Scientist: The target is a DUF5071 domain-containing protein from Lachnospiraceae, possibly just one domain of it: MTVDIDTLYEMLDEEQPIEIQEAALREARKIKSLSVLMQPVEYKLSWKNCAKVICEKNDEELNNYTYEMLEWLQDLNWPGAFLIMERLEKMDPQLLVHAFIYKVK

The starting design is a 75-residue minibinder: MKKRRFRRYYGMAKFILEVIKKLPDEVVDDDFIEALEIIIEEVEEWLEDDEVSEDDKEEAKEFLESAKELLKEMQ

Predicted structure:
Amino acid sequence: MTVDIDTLYEMLDEEQPIEIQEAALREARKIKSLSVLMQPVEYKLSWKNCAKVICEKNDEELNNYTYEMLEWLQDLNWPGAFLIMERLEKMDPQLLVHAFIYKVK
Amino acid sequence: MKKRRFRRYYGMAKFILEVIKKLPDEVVDDDFIEALEIIIEEVEEWLEDDEVSEDDKEEAKEFLESAKELLKEMQ
């Protein structure tokens, strides 16, 4: 049985003991649908660890999530925002511009 | 709700502007210019919103200056 997603978010909380966070990161790395890691509603303290998992993925895995990653930059004080920004800076600039245009329009 | 959508994309626009300043001109096209013009209009409306803090308005003015300068260079 997979870990309940709300329990996983609680374990990903950056204020949890490091052993708990590390176990949660191992489970989060198994998630194939990355949308569940994109700023989970009501679990803001999990966002930094969610961002760490997202940033480990390659460009092909992140290609369809660029819109959601750019959304994280609304407030650079948000947990994980700098990690996401640094990851996006390594991606194809044309992909970033396309995602921006799509979100605006 | 345009204001909600705008706040969601303002940081994105600032990041994209900084990325483009560091990249080859060929990344920028007419669709990007149109999107940037939309954001500029929204930010100008935002400057007239009394609920926006003075710090946010000052940051927005800096964004507008940079964005309009970029548009001039592309046209």

How does it sit?

Colleague: All structures and outcomes here are computed, not measured. The binder's first helix lays M12, F15, I16 and V19 on a largely hydrophobic target surface that includes L70, L73, L96 and F100. Its second helix brings F32, A35, I38 and I39 against target V97, F100, I101 and V104.

Scientist: What does R to E at position 8 of the binder do?

Colleague: That design scores level with the start, which remains our template. In the first helix, R8 forms a salt bridge with target E71 and leans on Q74, whereas glutamate only grazes Q74 and K103. The salt bridge seems dispensable.

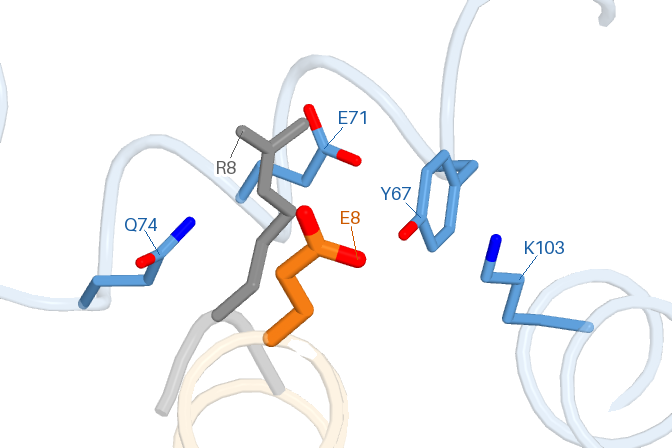
R to E at position 8, with the old side chain gray, the new one orange, and target Y67, E71, Q74 and K103 blue. Dashes in these pictures mark polar contacts in a single prediction; the description keeps to bonds found in a majority of the models.

Scientist: And G to N at position 11?

Colleague: It scores far above the template and replaces it. Glycine hardly reaches target L73 and Q74, while asparagine rests against Q74 and hydrogen-bonds to its backbone. That polar anchor plausibly explains the gain, though other contacts shift too, including a new hydrogen bond from binder D29 to target Q94.

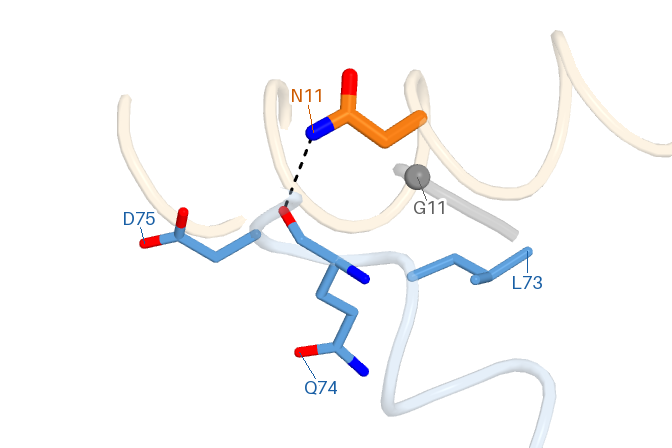
G to N at position 11, beside target L73, Q74 and D75.

Scientist: What about R to F at position 8?

Colleague: This one scores far below the template. Both side chains lie against target Q74, and nearby contacts change only modestly, so they don't explain the drop. An aromatic ring may simply suit this polar edge poorly.

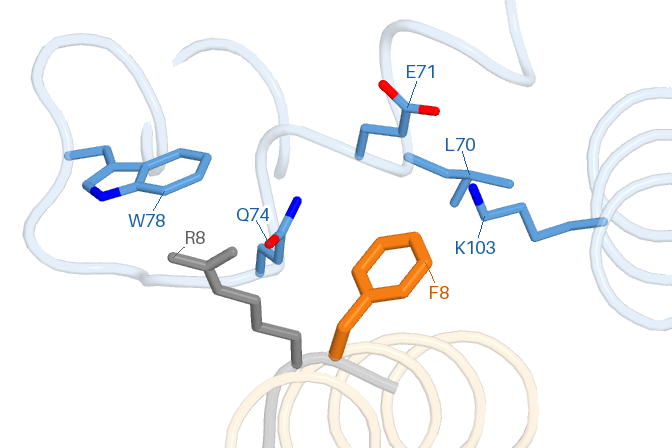
R to F at position 8, with target L70, E71, Q74, W78 and K103.

Scientist: Suppose we pair I to M at position 16 with I to P at position 39?

Colleague: Together they score far below the template. Both isoleucines touch target F100. Methionine keeps that contact and adds L96 and V97, but proline loses it. Lacking a backbone amide hydrogen, proline may disrupt the second helix, although either mutation could contribute.

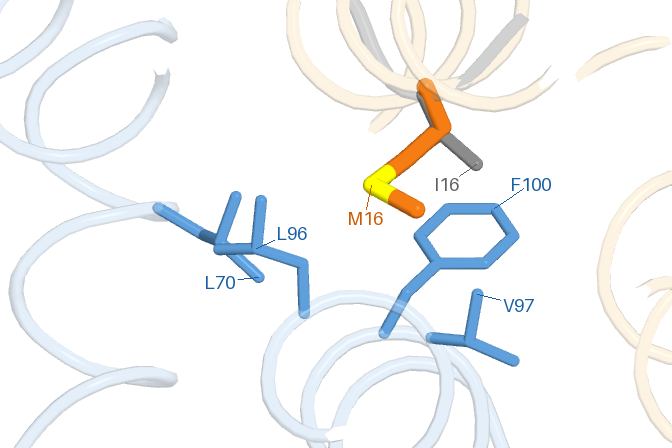
I to M at position 16, near target L70, L96, V97 and F100.

Scientist: How about R to M at position 7 with R to P at position 8?

Colleague: The design scores far below the template. Position 7 loses its faint touch on target Q74, and position 8 now only brushes it. Proline could be distorting the first helix, but its effect isn't separated from methionine's.

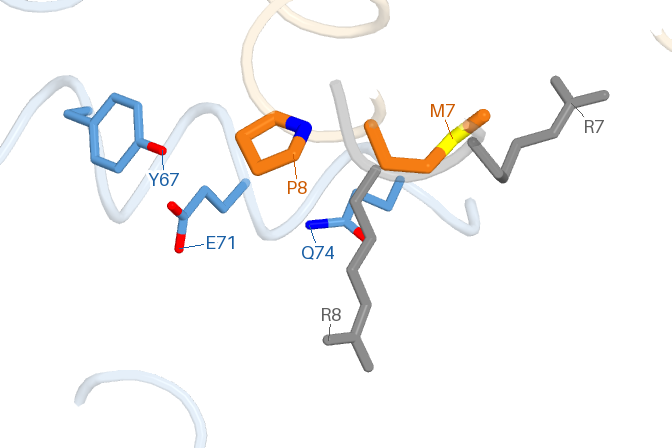
R to M at position 7 and R to P at position 8, with the old binder overlaid on the new pose near target Y67, E71 and Q74.

Scientist: What happens with M to Y at position 12?

Colleague: Tyrosine scores far below the template. Methionine contacts target Y67, L70, E71 and Q74. The ring instead meets T66, Y67, L70 and F100, with hydrogen bonds to the backbone of L96 and F100. Meanwhile binder N11 loses its bond to target Q74, so accommodating the bulk may cost more than the new contacts return.

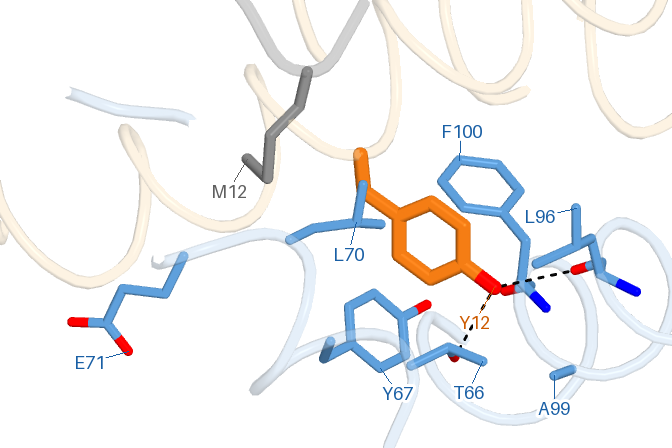
M to Y at position 12, among target T66, Y67, L70, E71, L96, A99 and F100.

Scientist: And Y to N at position 9?

Colleague: That scores far below the template. Tyrosine sits against target F100, whereas asparagine merely skims K103. A small polar side chain probably cannot replace that aromatic packing.

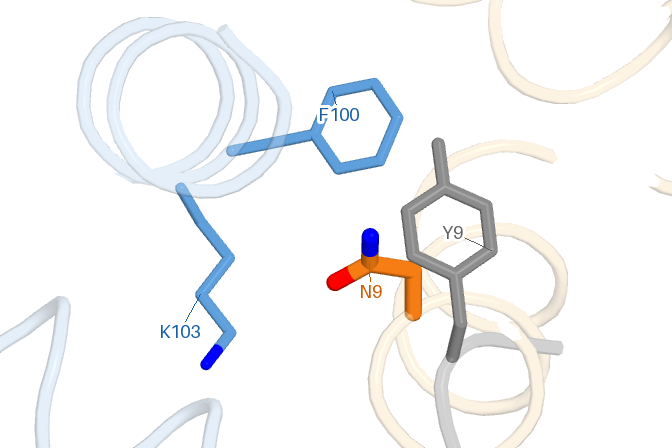
Y to N at position 9, near target F100 and K103.

Scientist: What of R to E at position 8 together with M to I at position 12?

Colleague: The pair scores above the template, and both mutations carry forward. Position 8 still contacts target Q74. Isoleucine keeps L70 and Q74 and trades Y67 and E71 for F100, while binder I20 and A35 gain contacts with target V97 and F100, respectively. A compact hydrophobic residue may fit better here. Glutamate alone made little difference, but that was on the starting design, so the credit remains uncertain.

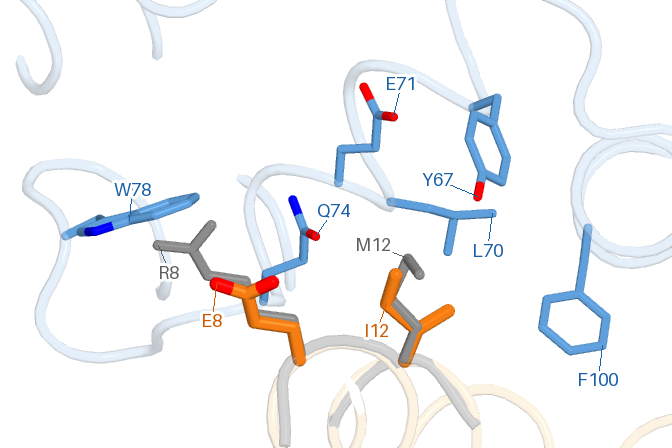
R to E at position 8 and M to I at position 12, with target Y67, L70, E71, Q74, W78 and F100.

Scientist: How does E to Y at position 26 fare?

Colleague: It scores about the same, so the template stands. Neither residue at this loop position makes lasting contact with the target.

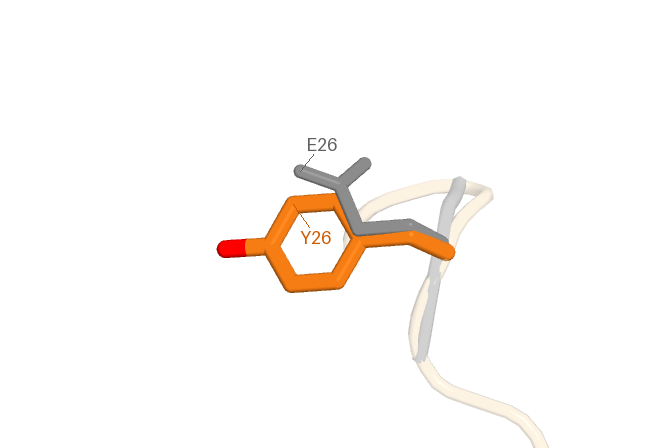
E to Y at position 26, with no target residue close enough to draw.

Scientist: And L to Y at position 17?

Colleague: This design scores above the template and takes its place. The position is in the first helix, but neither side chain steadily touches the target, so the contacts leave the gain unexplained.

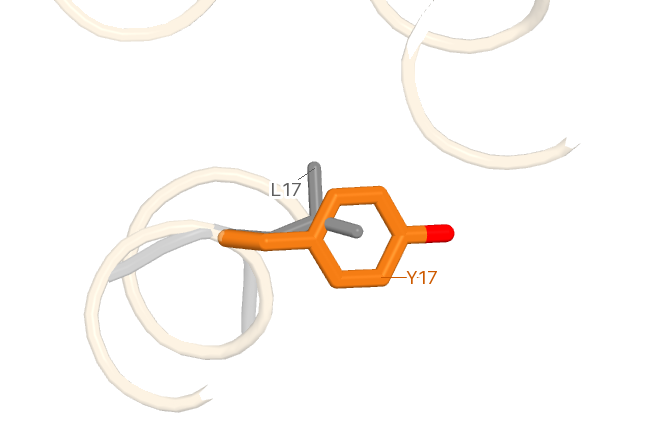
L to Y at position 17, with no target residue within drawing range.

Scientist: What about E to R at position 8 plus F to L at position 32?

Colleague: The combination scores below the template. Position 8 stays against target Q74, though the template's hydrogen bond from binder R4 to Q74 disappears. In the second helix, F32 spans target P93, Q94 and V97, while leucine reaches only V97. Reduced coverage is a plausible cause, but the mutations aren't separated.

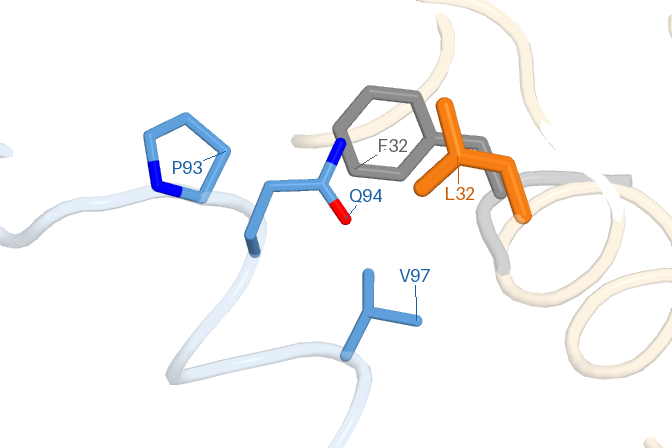
F to L at position 32, facing target P93, Q94 and V97.

Scientist: Take N to F at position 11 with F to V at position 15. What follows?

Colleague: They score below the template. F11 touches target L76 but gives up the backbone bond to Q74. F15 nestles among target L70, L73, M85, L88, E89 and L96, of which the smaller valine retains just L73 and M85. Either the lost bond or the underfilled pocket could be responsible.

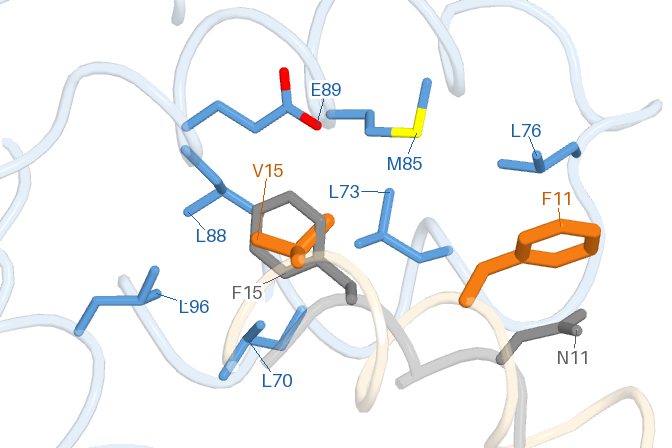
N to F at position 11 and F to V at position 15, with target L70, L73, L76, M85, L88, E89 and L96.

Scientist: What does E to G at position 18 do?

Colleague: It scores on a par with the template and isn't kept. Neither residue engages the target, and glycine's usual cost to a helix doesn't show.

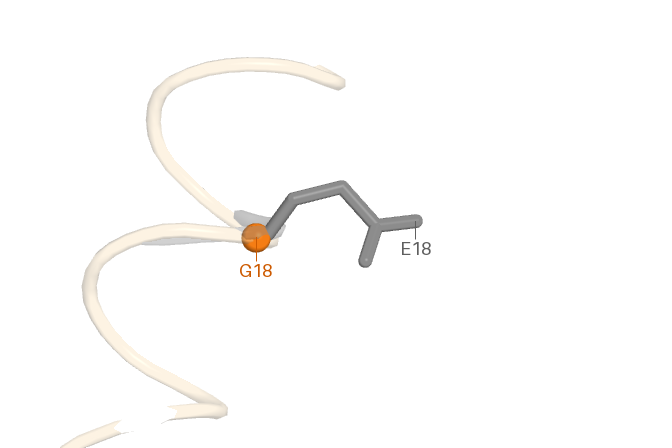
E to G at position 18, with no target residue near enough to show.

Scientist: And S to T at position 53?

Colleague: The design scores roughly level, leaving the template unchanged. This is a conservative mutation in a loop, with no stable target contact before or after.

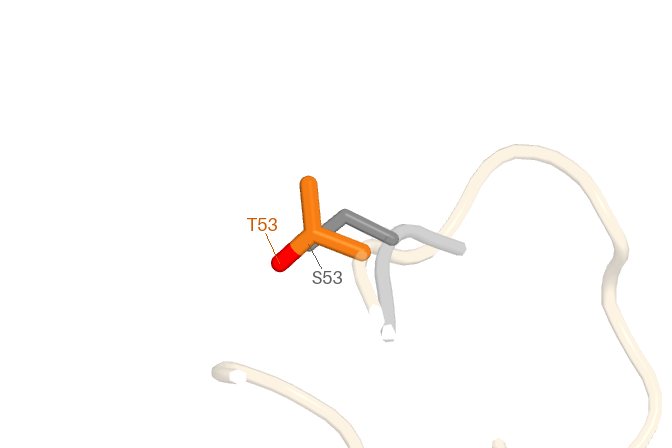
S to T at position 53, with no target residue close enough to appear.

Scientist: How about K to E at position 22?

Colleague: Reversing the charge scores much the same, so lysine stays. Neither side chain holds on to the target. Binder N11 gains a hydrogen bond to the backbone of target L73, without evident benefit.

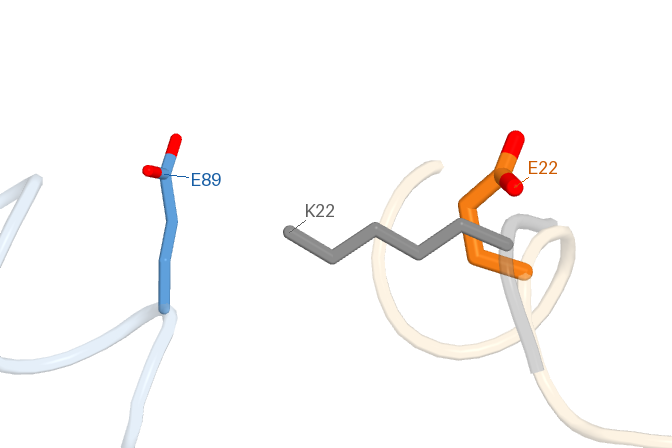
K to E at position 22, with target E89.

Scientist: What about R to K at position 4 with N to D at position 11?

Colleague: That design scores below the template. Lysine loses the hydrogen bond that R4 makes from its loop to target Q74. Aspartate loses the Q74 backbone bond and only grazes L73 and Q74. Unlike asparagine, its charged side chain cannot donate a hydrogen bond, which may matter, though either mutation could be at fault.

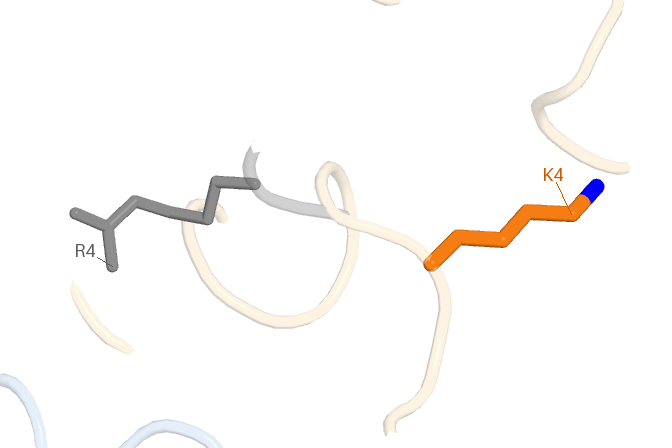
R to K at position 4, with the old binder overlaid on the new pose and no target residue close enough to draw.

Scientist: Which design comes out best overall?

Colleague: The one carrying E8, N11, I12 and Y17. It scores far above the start, and its interface is predicted with confidence: MKKRRFREYYNIAKFIYEVIKKLPDEVVDDDFIEALEIIIEEVEEWLEDDEVSEDDKEEAKEFLESAKELLKEMQ

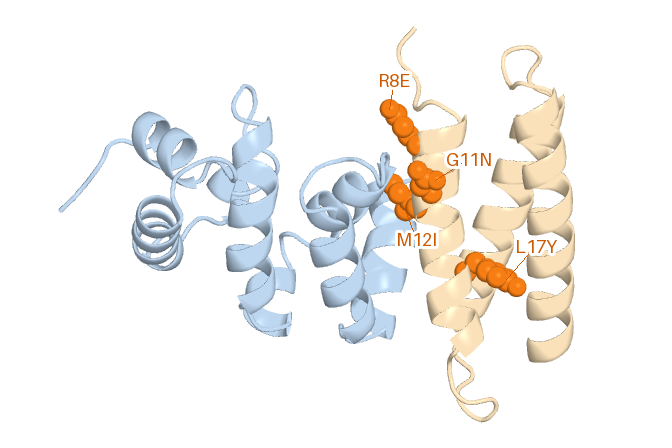
The whole final complex, with the target pale blue, the binder pale orange and side chains that differ from the start as orange spheres.

Scientist: So what does this target want from a binder?

Colleague: The predictions favor two helices covering its hydrophobic face, with hydrogen bonds at the edge. On the first helix, that means asparagine at 11 for the backbone of target Q74, an aromatic at 9 against F100, and probably a compact hydrophobic residue at 12 and a large ring at 15. Binder R4 also bonds to Q74, and I16, V19 and I20 extend the nonpolar surface. On the second helix, F32 covers target P93, Q94 and V97, while A35, I38 and I39 meet F100 or I101. Position 8 accepts glutamate or arginine, and tyrosine is favored at 17 for reasons that remain unclear.

The predictions disfavor phenylalanine at 8, asparagine at 9 and tyrosine at 12. Less certainly, since these come from paired mutations, they argue against proline in either helix, smaller residues at 15 or 32, and giving up the hydrogen bonds to target Q74.